Designing a minibinder against a Bacillota peptide deformylase

The site on this Bacillota peptide deformylase posed a mixed chemical problem. Built largely from loops, it set acidic side chains and exposed backbone beside prolines, tyrosines and aliphatic residues, so a binder had to cover nonpolar surface without stranding polar groups away from water.

Target sequence: MAIRKIVLVPDPILKEKAKPVTKFNSRLHKLLDDMAETMYDAPGVGLAAPQVGIPKRVLVVDDGNGLIEAVNPELFNKKGESINPPEGCLSIPGLLGEVRRAEQVTMKAQDRDGNPFEIEAEGYLARILQHETDHLNGVLFTDIAERVFEAPQSEEED

Starting minibinder, 64 residues: LPKRKRLSELSKKEKRLLQKVGIKFKKKEGELGAEEAIRKTKEDLIEKGLNVRTKDIRMVFFNF

Co-folded model of the target and the binder:
Amino acid sequence: MAIRKIVLVPDPILKEKAKPVTKFNSRLHKLLDDMAETMYDAPGVGLAAPQVGIPKRVLVVDDGNGLIEAVNPELFNKKGESINPPEGCLSIPGLLGEVRRAEQVTMKAQDRDGNPFEIEAEGYLARILQHETDHLNGVLFTDIAERVFEAPQSEEED
Amino acid sequence: LPKRKRLSELSKKEKRLLQKVGIKFKKKEGELGAEEAIRKTKEDLIEKGLNVRTKDIRMVFFNF
């Protein structure tokens, strides 16, 4: 496992539409391993392959309930909406945004070996999945946020 | 209190602990508000021997 360099705005790869994975091989497995390690090292709760310079439809997520690896993810059955909590992005350091997301989504994806699986997500996990899937379509949270603001810099009580 | 550490000072194990503790927004009764979840996360981390700045915890929660 290796830490990969996180691509920052305004790198144009972040605005590209990622391509589907068609080969479920050791290169894919290495990418997934490296993405998870990179996410945990940052640290963060999600990471999409374009953020490590790979324009493929691959994402990793861990909201504290275990690592999810998703290849060729698709979201459907979106229900409800929420503007909380704010979103940030490892590729856009220092900013937060208020983004309206579905409260519930279903994700269909493949695992690292190409086997299909499905997750019904709500709340925070649903928000992360929508954020990461947007990366695969070249959409950044700053493109769709209703408000963008600087992350708090000082902590009076720390 | 454990000595306060910046995010850049954390070991690999400490980063995994932060991730594991600091991501639990959901409860059976509903979600905590973001700032309340951050405060509870800081309390839990301190109990486990890790003292990080509240702003660093906030950035982990929002590093989607």

All structures were computed, and each outcome reflects a model's assessment of the predicted interface, not a measurement. Each trial mutated the working design, meaning the best binder so far, and was compared with it.

Trial 1 made R4→G + K15→N. Binder R4 had rested against target D158, while K15, in the first helix, held target D41 through a salt bridge and a hydrogen bond to its backbone. Predicted binding was reduced, and the pair was dropped. The variant could not be placed with confidence; losing two positive charges beside acidic residues was a plausible cause.

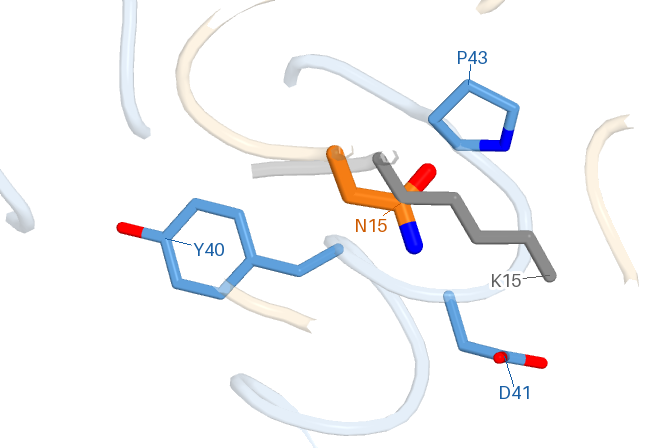
K15→N beside target Y40, D41 and P43, with the old side chain gray, the new one orange and target residues blue. These views use one predicted model apiece and draw its polar contacts as dashes; the text goes by what most predictions agree on, which may be fewer bonds.

Trial 2 combined K12→H + Q19→E + F64→H. Binder K12 had paired with target E37, Q19 had hydrogen-bonded to the backbone of target G44 and D62, and F64 had filled a pocket including target V45, Y124 and I128. The combination was predicted to be severely damaging. No reliable pose emerged, but glutamate probably could not replace glutamine as a hydrogen-bond donor, and histidine may have been too polar for the pocket.

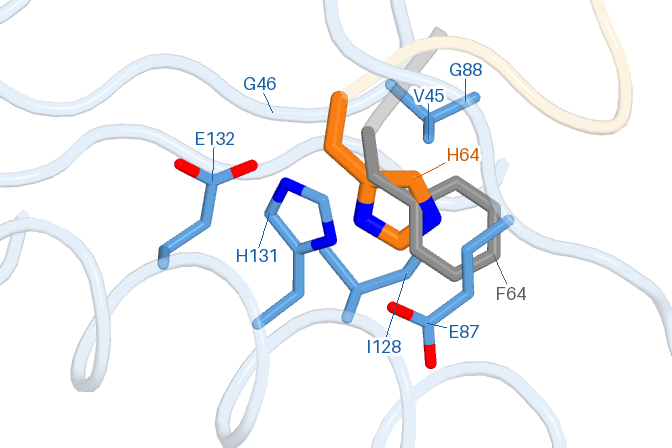
F64→H among target V45, E87, I128 and H131.

Trial 3 introduced K26→Y + K55→H + F62→W. Binder K26 had grazed target Y124, K55 had hydrogen-bonded to the backbone of target Q153, and F62 had lain against target P85, P86 and L96. Predicted binding was essentially unchanged, so the working design stayed. Tyrosine met target P85 and Y124, histidine lost the hydrogen bond, and tryptophan touched target L96 and P152. Gains and losses may have cancelled.

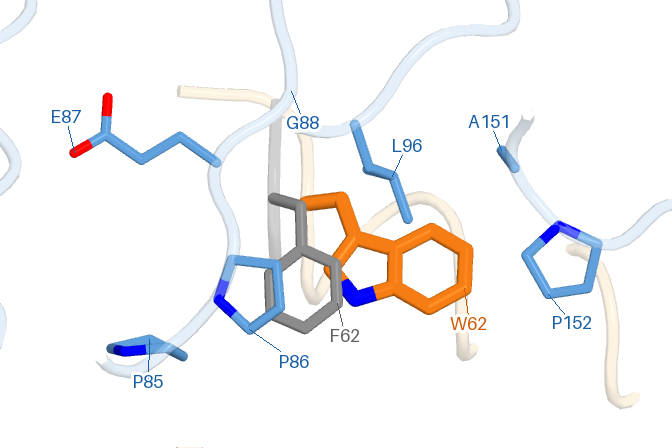
F62→W with target P85, P86, L96 and P152.

Trial 4 made Q19→T + F61→H. Binder Q19 had leaned on target Y40 while bonding to nearby backbone, and the backbone of F61 had hydrogen-bonded to target Y124. By the model, this variant was far less likely to bind. Its placement was uncertain. Threonine may have been too short to reach glutamine's partners, although the histidine could also have contributed.

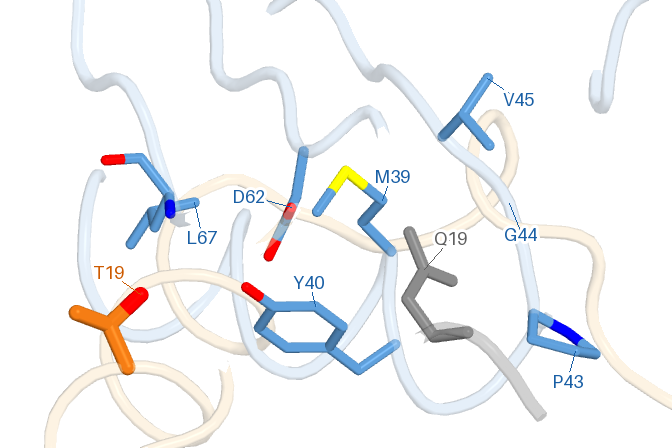
Q19→T, laid onto the earlier design's pose, near target Y40, G44 and D62.

Trial 5 combined K12→H + T41→I + F64→M. Binder K12 had formed a salt bridge with target E37, T41 in the second helix had no steady target contact, and the terminal F64 had occupied the pocket. The modelled interface improved greatly, and this became the working design. Neither H12 nor I41 touched the target steadily. M64 lay against target E87, Y124, R127, I128 and H131 and kept the backbone bond to target G88, while binder L18 and K27 gained contacts with target P43 and Y124, respectively. A flexible nonpolar residue may have let the binder settle better, but no mutation was tested alone.

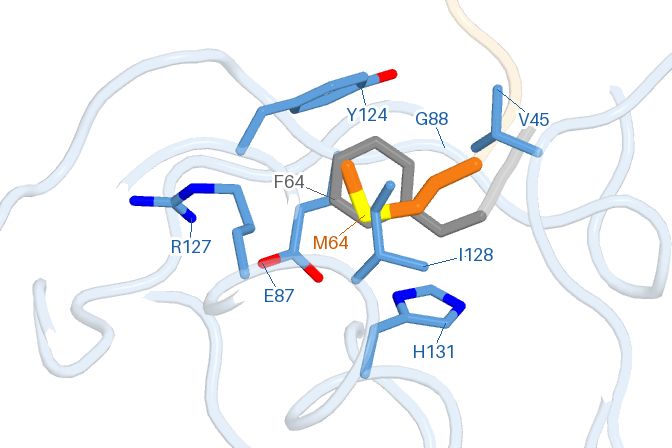
F64→M among target V45, Y124, R127, I128 and H131.

Trial 6 made L18→Y + K27→S in the first helix. Binder L18 had covered target P43, and K27 had held target D63 by a salt bridge and a bond to its backbone while touching target Y124. The variant was predicted to bind much more weakly. Tyrosine still reached the proline, but serine only brushed target D63 and N65, suggesting that lysine's reach and charge mattered.

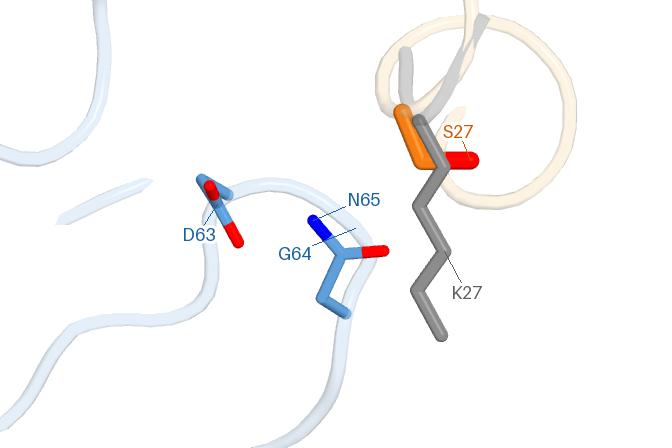
K27→S near target D63, G64 and N65, with the old binder laid onto the new pose.

Trial 7 introduced R16→I + E29→L in the same helix. Binder R16 had rested on target Y40, and E29 had skimmed target P85 and P86. Predicted binding was reduced. Isoleucine kept the tyrosine contact and leucine met target P85, but binder K27 lost its salt bridge and its contact with target Y124. The added nonpolar surface apparently did not repay that loss.

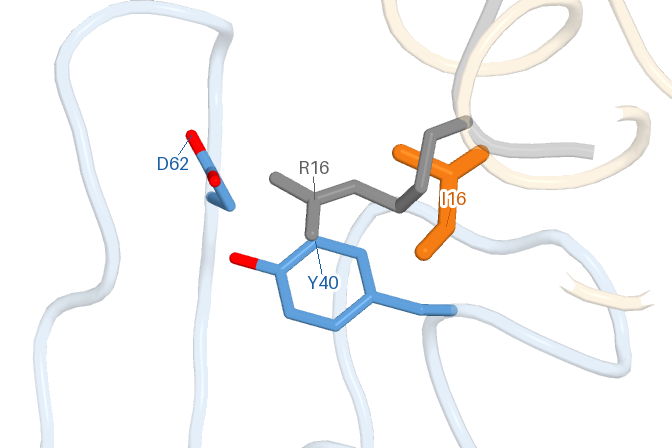
R16→I beside target Y40 and D62.

Trial 8 combined L7→A + V60→M + M64→N. Binder L7 and V60 had both touched target P43, and M64 had sat in the pocket. The modelled interface deteriorated sharply. Alanine lost the proline and M60 retained it, while asparagine touched only target V45 and G88, without the backbone bond. A short polar amide was probably a poor substitute for methionine.

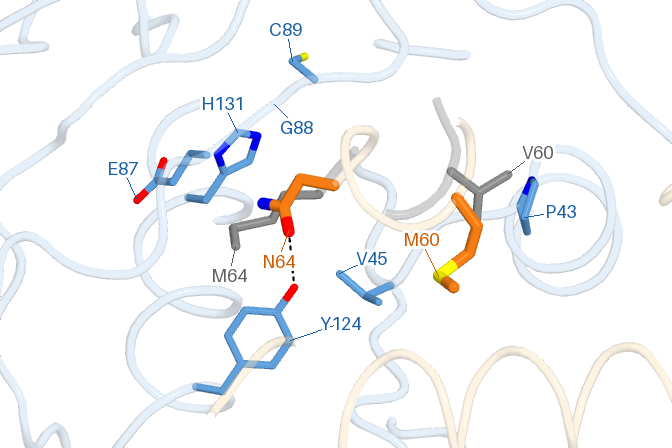
M64→N and V60→M with target P43, V45, G88 and Y124.

Trial 9 made I23→Y + K27→R + M64→H. Binder I23 had fitted against target V45, D63 and G64, K27 had paired with target D63, and M64 had reached target I128 and H131. The set was predicted to be highly damaging. With no dependable pose, crowding by tyrosine and polarity in the pocket remained only possible explanations.

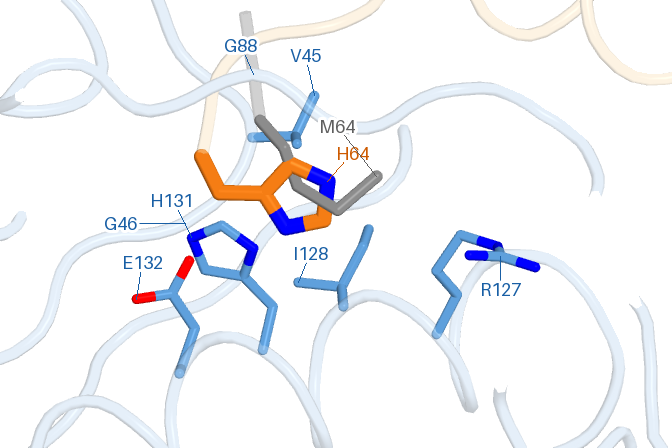
M64→H among target V45, R127, I128 and H131.

Trial 10 introduced L18→R + K27→S + E29→R. Binder L18 had touched target P43, K27 had engaged target D63 and Y124, and E29 had grazed target P85 and P86. The variant was less likely to bind, by the model. In a shifted pose, R18 kept the proline contact and bonded to the backbone of target Y40, S27 had no steady partner, and R29 made only glancing contact. A new salt bridge from binder R16 to target E37 may have partly offset the missing lysine.

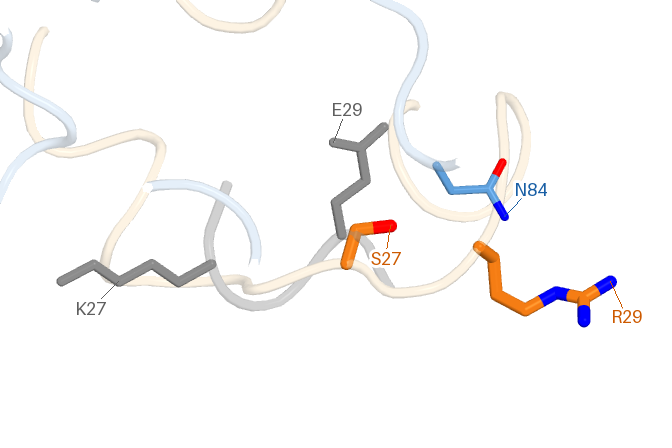
K27→S and E29→R with target N84, the old binder laid onto the new pose.

Trial 11 made F25→Y + K55→L, in the first and third helices. Neither residue had a steady target contact in the working design. Predicted binding was improved, and both mutations were carried forward. The new residues also lacked steady contacts. Elsewhere, binder R58 gained a bond to the backbone of target P152, F62 met target A151 and M64 met target V45, although both backbone bonds to target G88 disappeared. The effect seemed indirect, and the contacts did not clearly explain it.

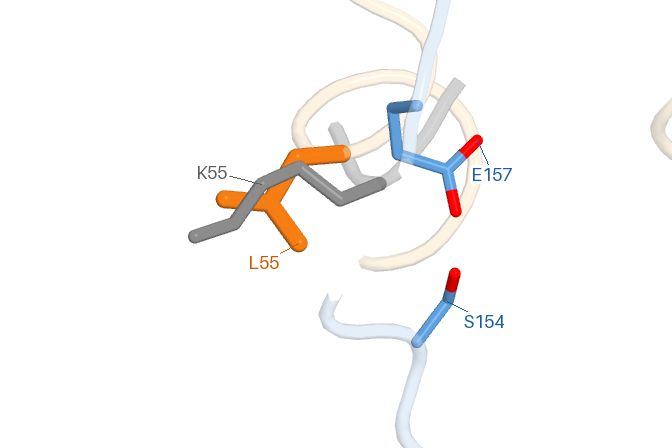
K55→L near target S154 and E157.

Trial 12 combined T54→I + N63→M in the third helix. Binder T54 had hydrogen-bonded to target D158, and N63 had touched target L90. This variant was predicted to bind far more weakly. Isoleucine bonded to the aspartate through its backbone and methionine spread across target G88, C89 and L90, but the pose moved and binder L18 and Q19 left target P43. Local gains seemingly came at the first helix's expense.

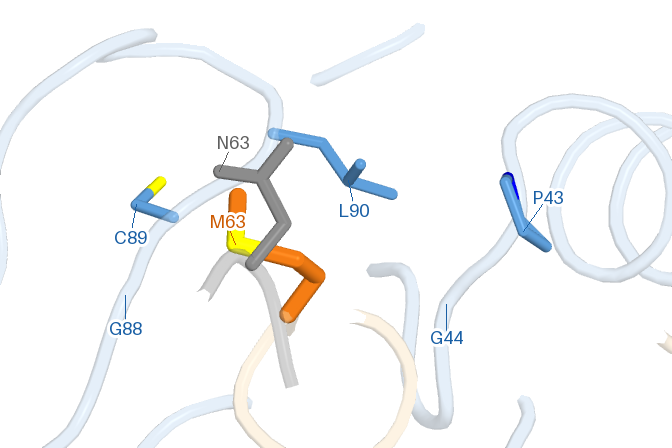
N63→M with target P43, G88, C89 and L90.

Trial 13 made R4→K + K15→Q. Binder R4 and K15 had formed salt bridges with target D158 and D41, respectively. Predicted binding was greatly reduced, and the model found no convincing placement. As in trial 1, a neutral amide at position 15 could not form the salt bridge, though lysine may also have been an inadequate replacement for arginine's broad charged group.

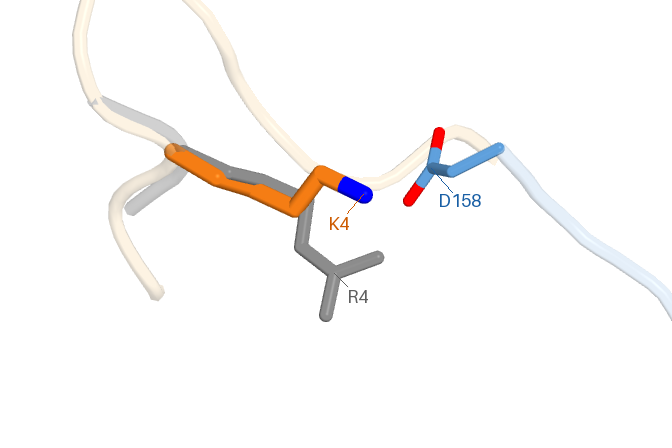
R4→K, laid onto the earlier design's pose, beside target D158.

Trial 14 introduced Q19→M + E29→D + M64→D. Binder Q19 had touched target Y40 and P43 and bonded to the backbone of target G44; E29 had met target P85, and M64 target V45. The model rated the variant much less likely to bind and left its pose unresolved. Likely liabilities were the loss of glutamine's hydrogen bond and a carboxylate directed at a partly nonpolar pocket bordered by glutamates.

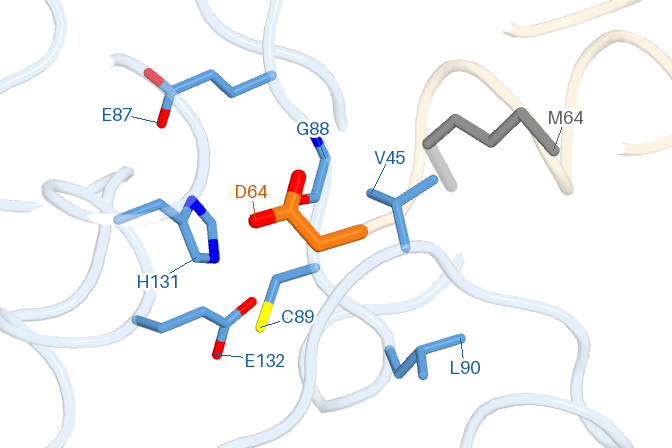
M64→D among target V45, E87, H131 and E132.

Trial 15 made L55→M + R58→Y. Binder L55 had no steady partner, whereas R58 had bonded to the backbone of target P152 and touched target S154. The modelled interface deteriorated markedly. Methionine reached target A151 and tyrosine lay on target P152, but the pose shifted, costing binder R4 its salt bridge and Q19 its bond to target G44. Nonpolar contact here probably could not replace those polar links.

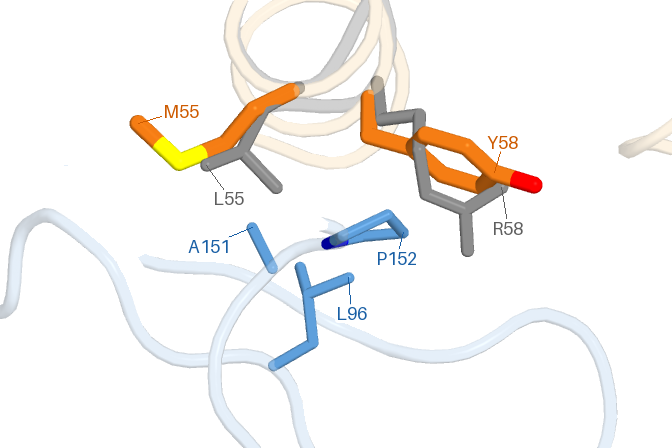
R58→Y and L55→M near target L96, A151 and P152, with the old binder laid onto the new pose.

Trial 16 combined I23→K + K26→R. Binder I23 had nestled among target V45, D63, G64 and Y124, and K26 had lain against target P85 and Y124. The pair was predicted to be strongly damaging. In an altered pose, K23 hydrogen-bonded to target N65 but left the valine and tyrosine, while R26 bonded to target Y124 and left the proline. Together with trial 9, this suggested that position 23 suited a compact nonpolar residue.

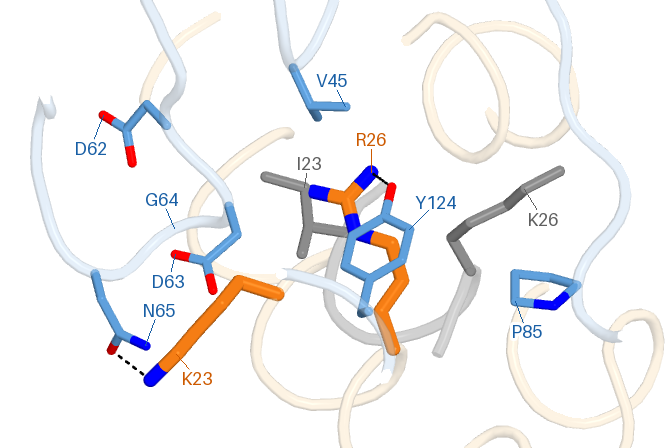
I23→K and K26→R with target V45, D63, N65, P85 and Y124.

Trial 17 introduced L18→A + E35→D + R53→F. Binder L18 had covered target P43, while E35 and R53 had only brushed target P152 and D158, respectively. Much weaker binding was predicted, with no trustworthy pose. Alanine may have been too small to cover the proline, and phenylalanine removed a positive charge near the target's acidic tail.

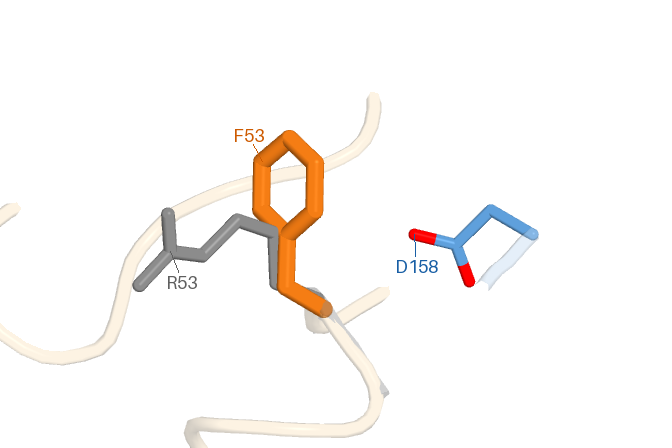
R53→F, laid onto the earlier design's pose, beside target D158.

Trial 18 made K13→E + G22→A, at first-helix positions with no steady target contact. The pair was predicted to be advantageous and joined the working design. Neither new residue engaged the target, and binder R4 lost its salt bridge to target D158, so the contacts did not explain the gain. Alanine may have steadied the helix, or glutamate may have favored pairing with the binder's nearby basic residues.

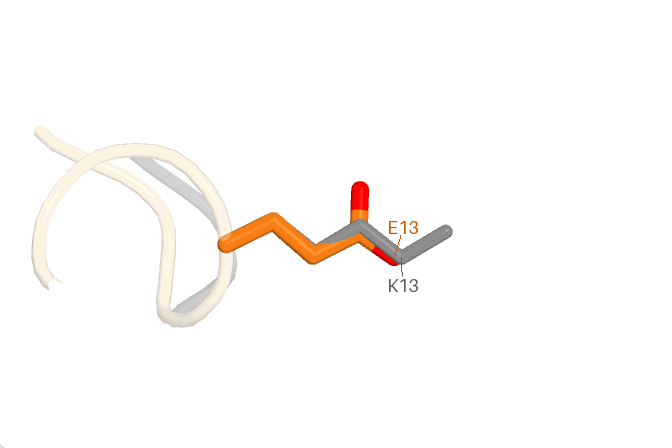
K13→E, with no target residue close enough to be drawn.

Trial 19 combined L18→Q + K27→E. Binder L18 had rested on target P43, and K27 had engaged target D63 and Y124. Predicted binding was sharply reduced. Glutamine found no steady partner, glutamate only grazed the tyrosine, and binder K15 lost its bond to the backbone of target D41. Charge repulsion from target D63 and the loss of leucine's nonpolar contact were both plausible causes.

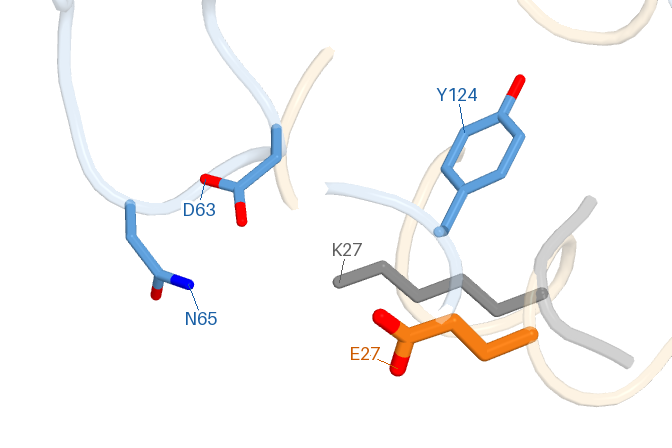
K27→E near target D63, N65 and Y124.

The best design overall came from trial 18 and carried K12→H + K13→E + G22→A + F25→Y + T41→I + K55→L + F64→M. By the model it was far more likely to bind than the starting design, and its interface was predicted with confidence.

Final sequence: LPKRKRLSELSHEEKRLLQKVAIKYKKKEGELGAEEAIRKIKEDLIEKGLNVRTLDIRMVFFNM

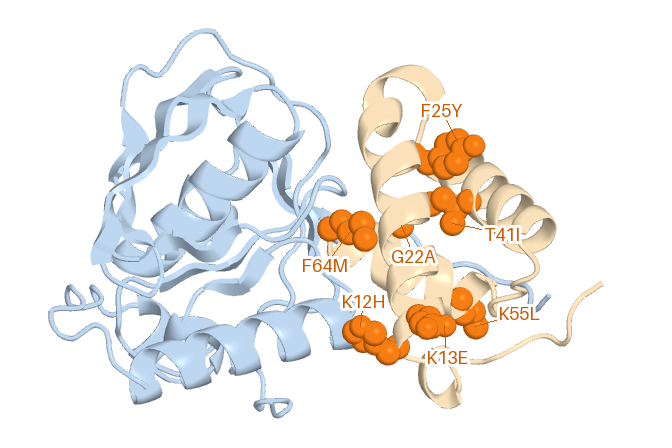
The whole final complex, with the target pale blue, the binder pale orange and side chains that differ from the start as orange spheres.

The predictions favored a first helix that matched the target's alternating acidic and nonpolar patches: lysines at binder positions 15 and 27 for target D41 and D63, arginine at 16 for target Y40 and D62, leucine at 18 over target P43, glutamine at 19 donating a hydrogen bond to the backbone of target G44, and a compact hydrophobe at 23 against target V45 and Y124. Binder R4, K42 and T54 supplied positive charge and hydrogen bonds around target D158, and R58 bonded to the backbone of target P152. Near the binder's end, position 62 appeared to accept either phenylalanine or tryptophan against target L96, N63 rested on target L90, and the best designs had methionine at 64.

The predictions disfavored variants with polar or charged residues at binder position 64, without the positive charge at 15 or 27, or with hydrophobes replacing the third helix's polar contacts. Apart from position 64, every retained mutation lay at a position without steady target contact, so the model favored preserving the contact network while adjusting its surroundings. Because mutations always came in groups, each single-position preference remains an inference.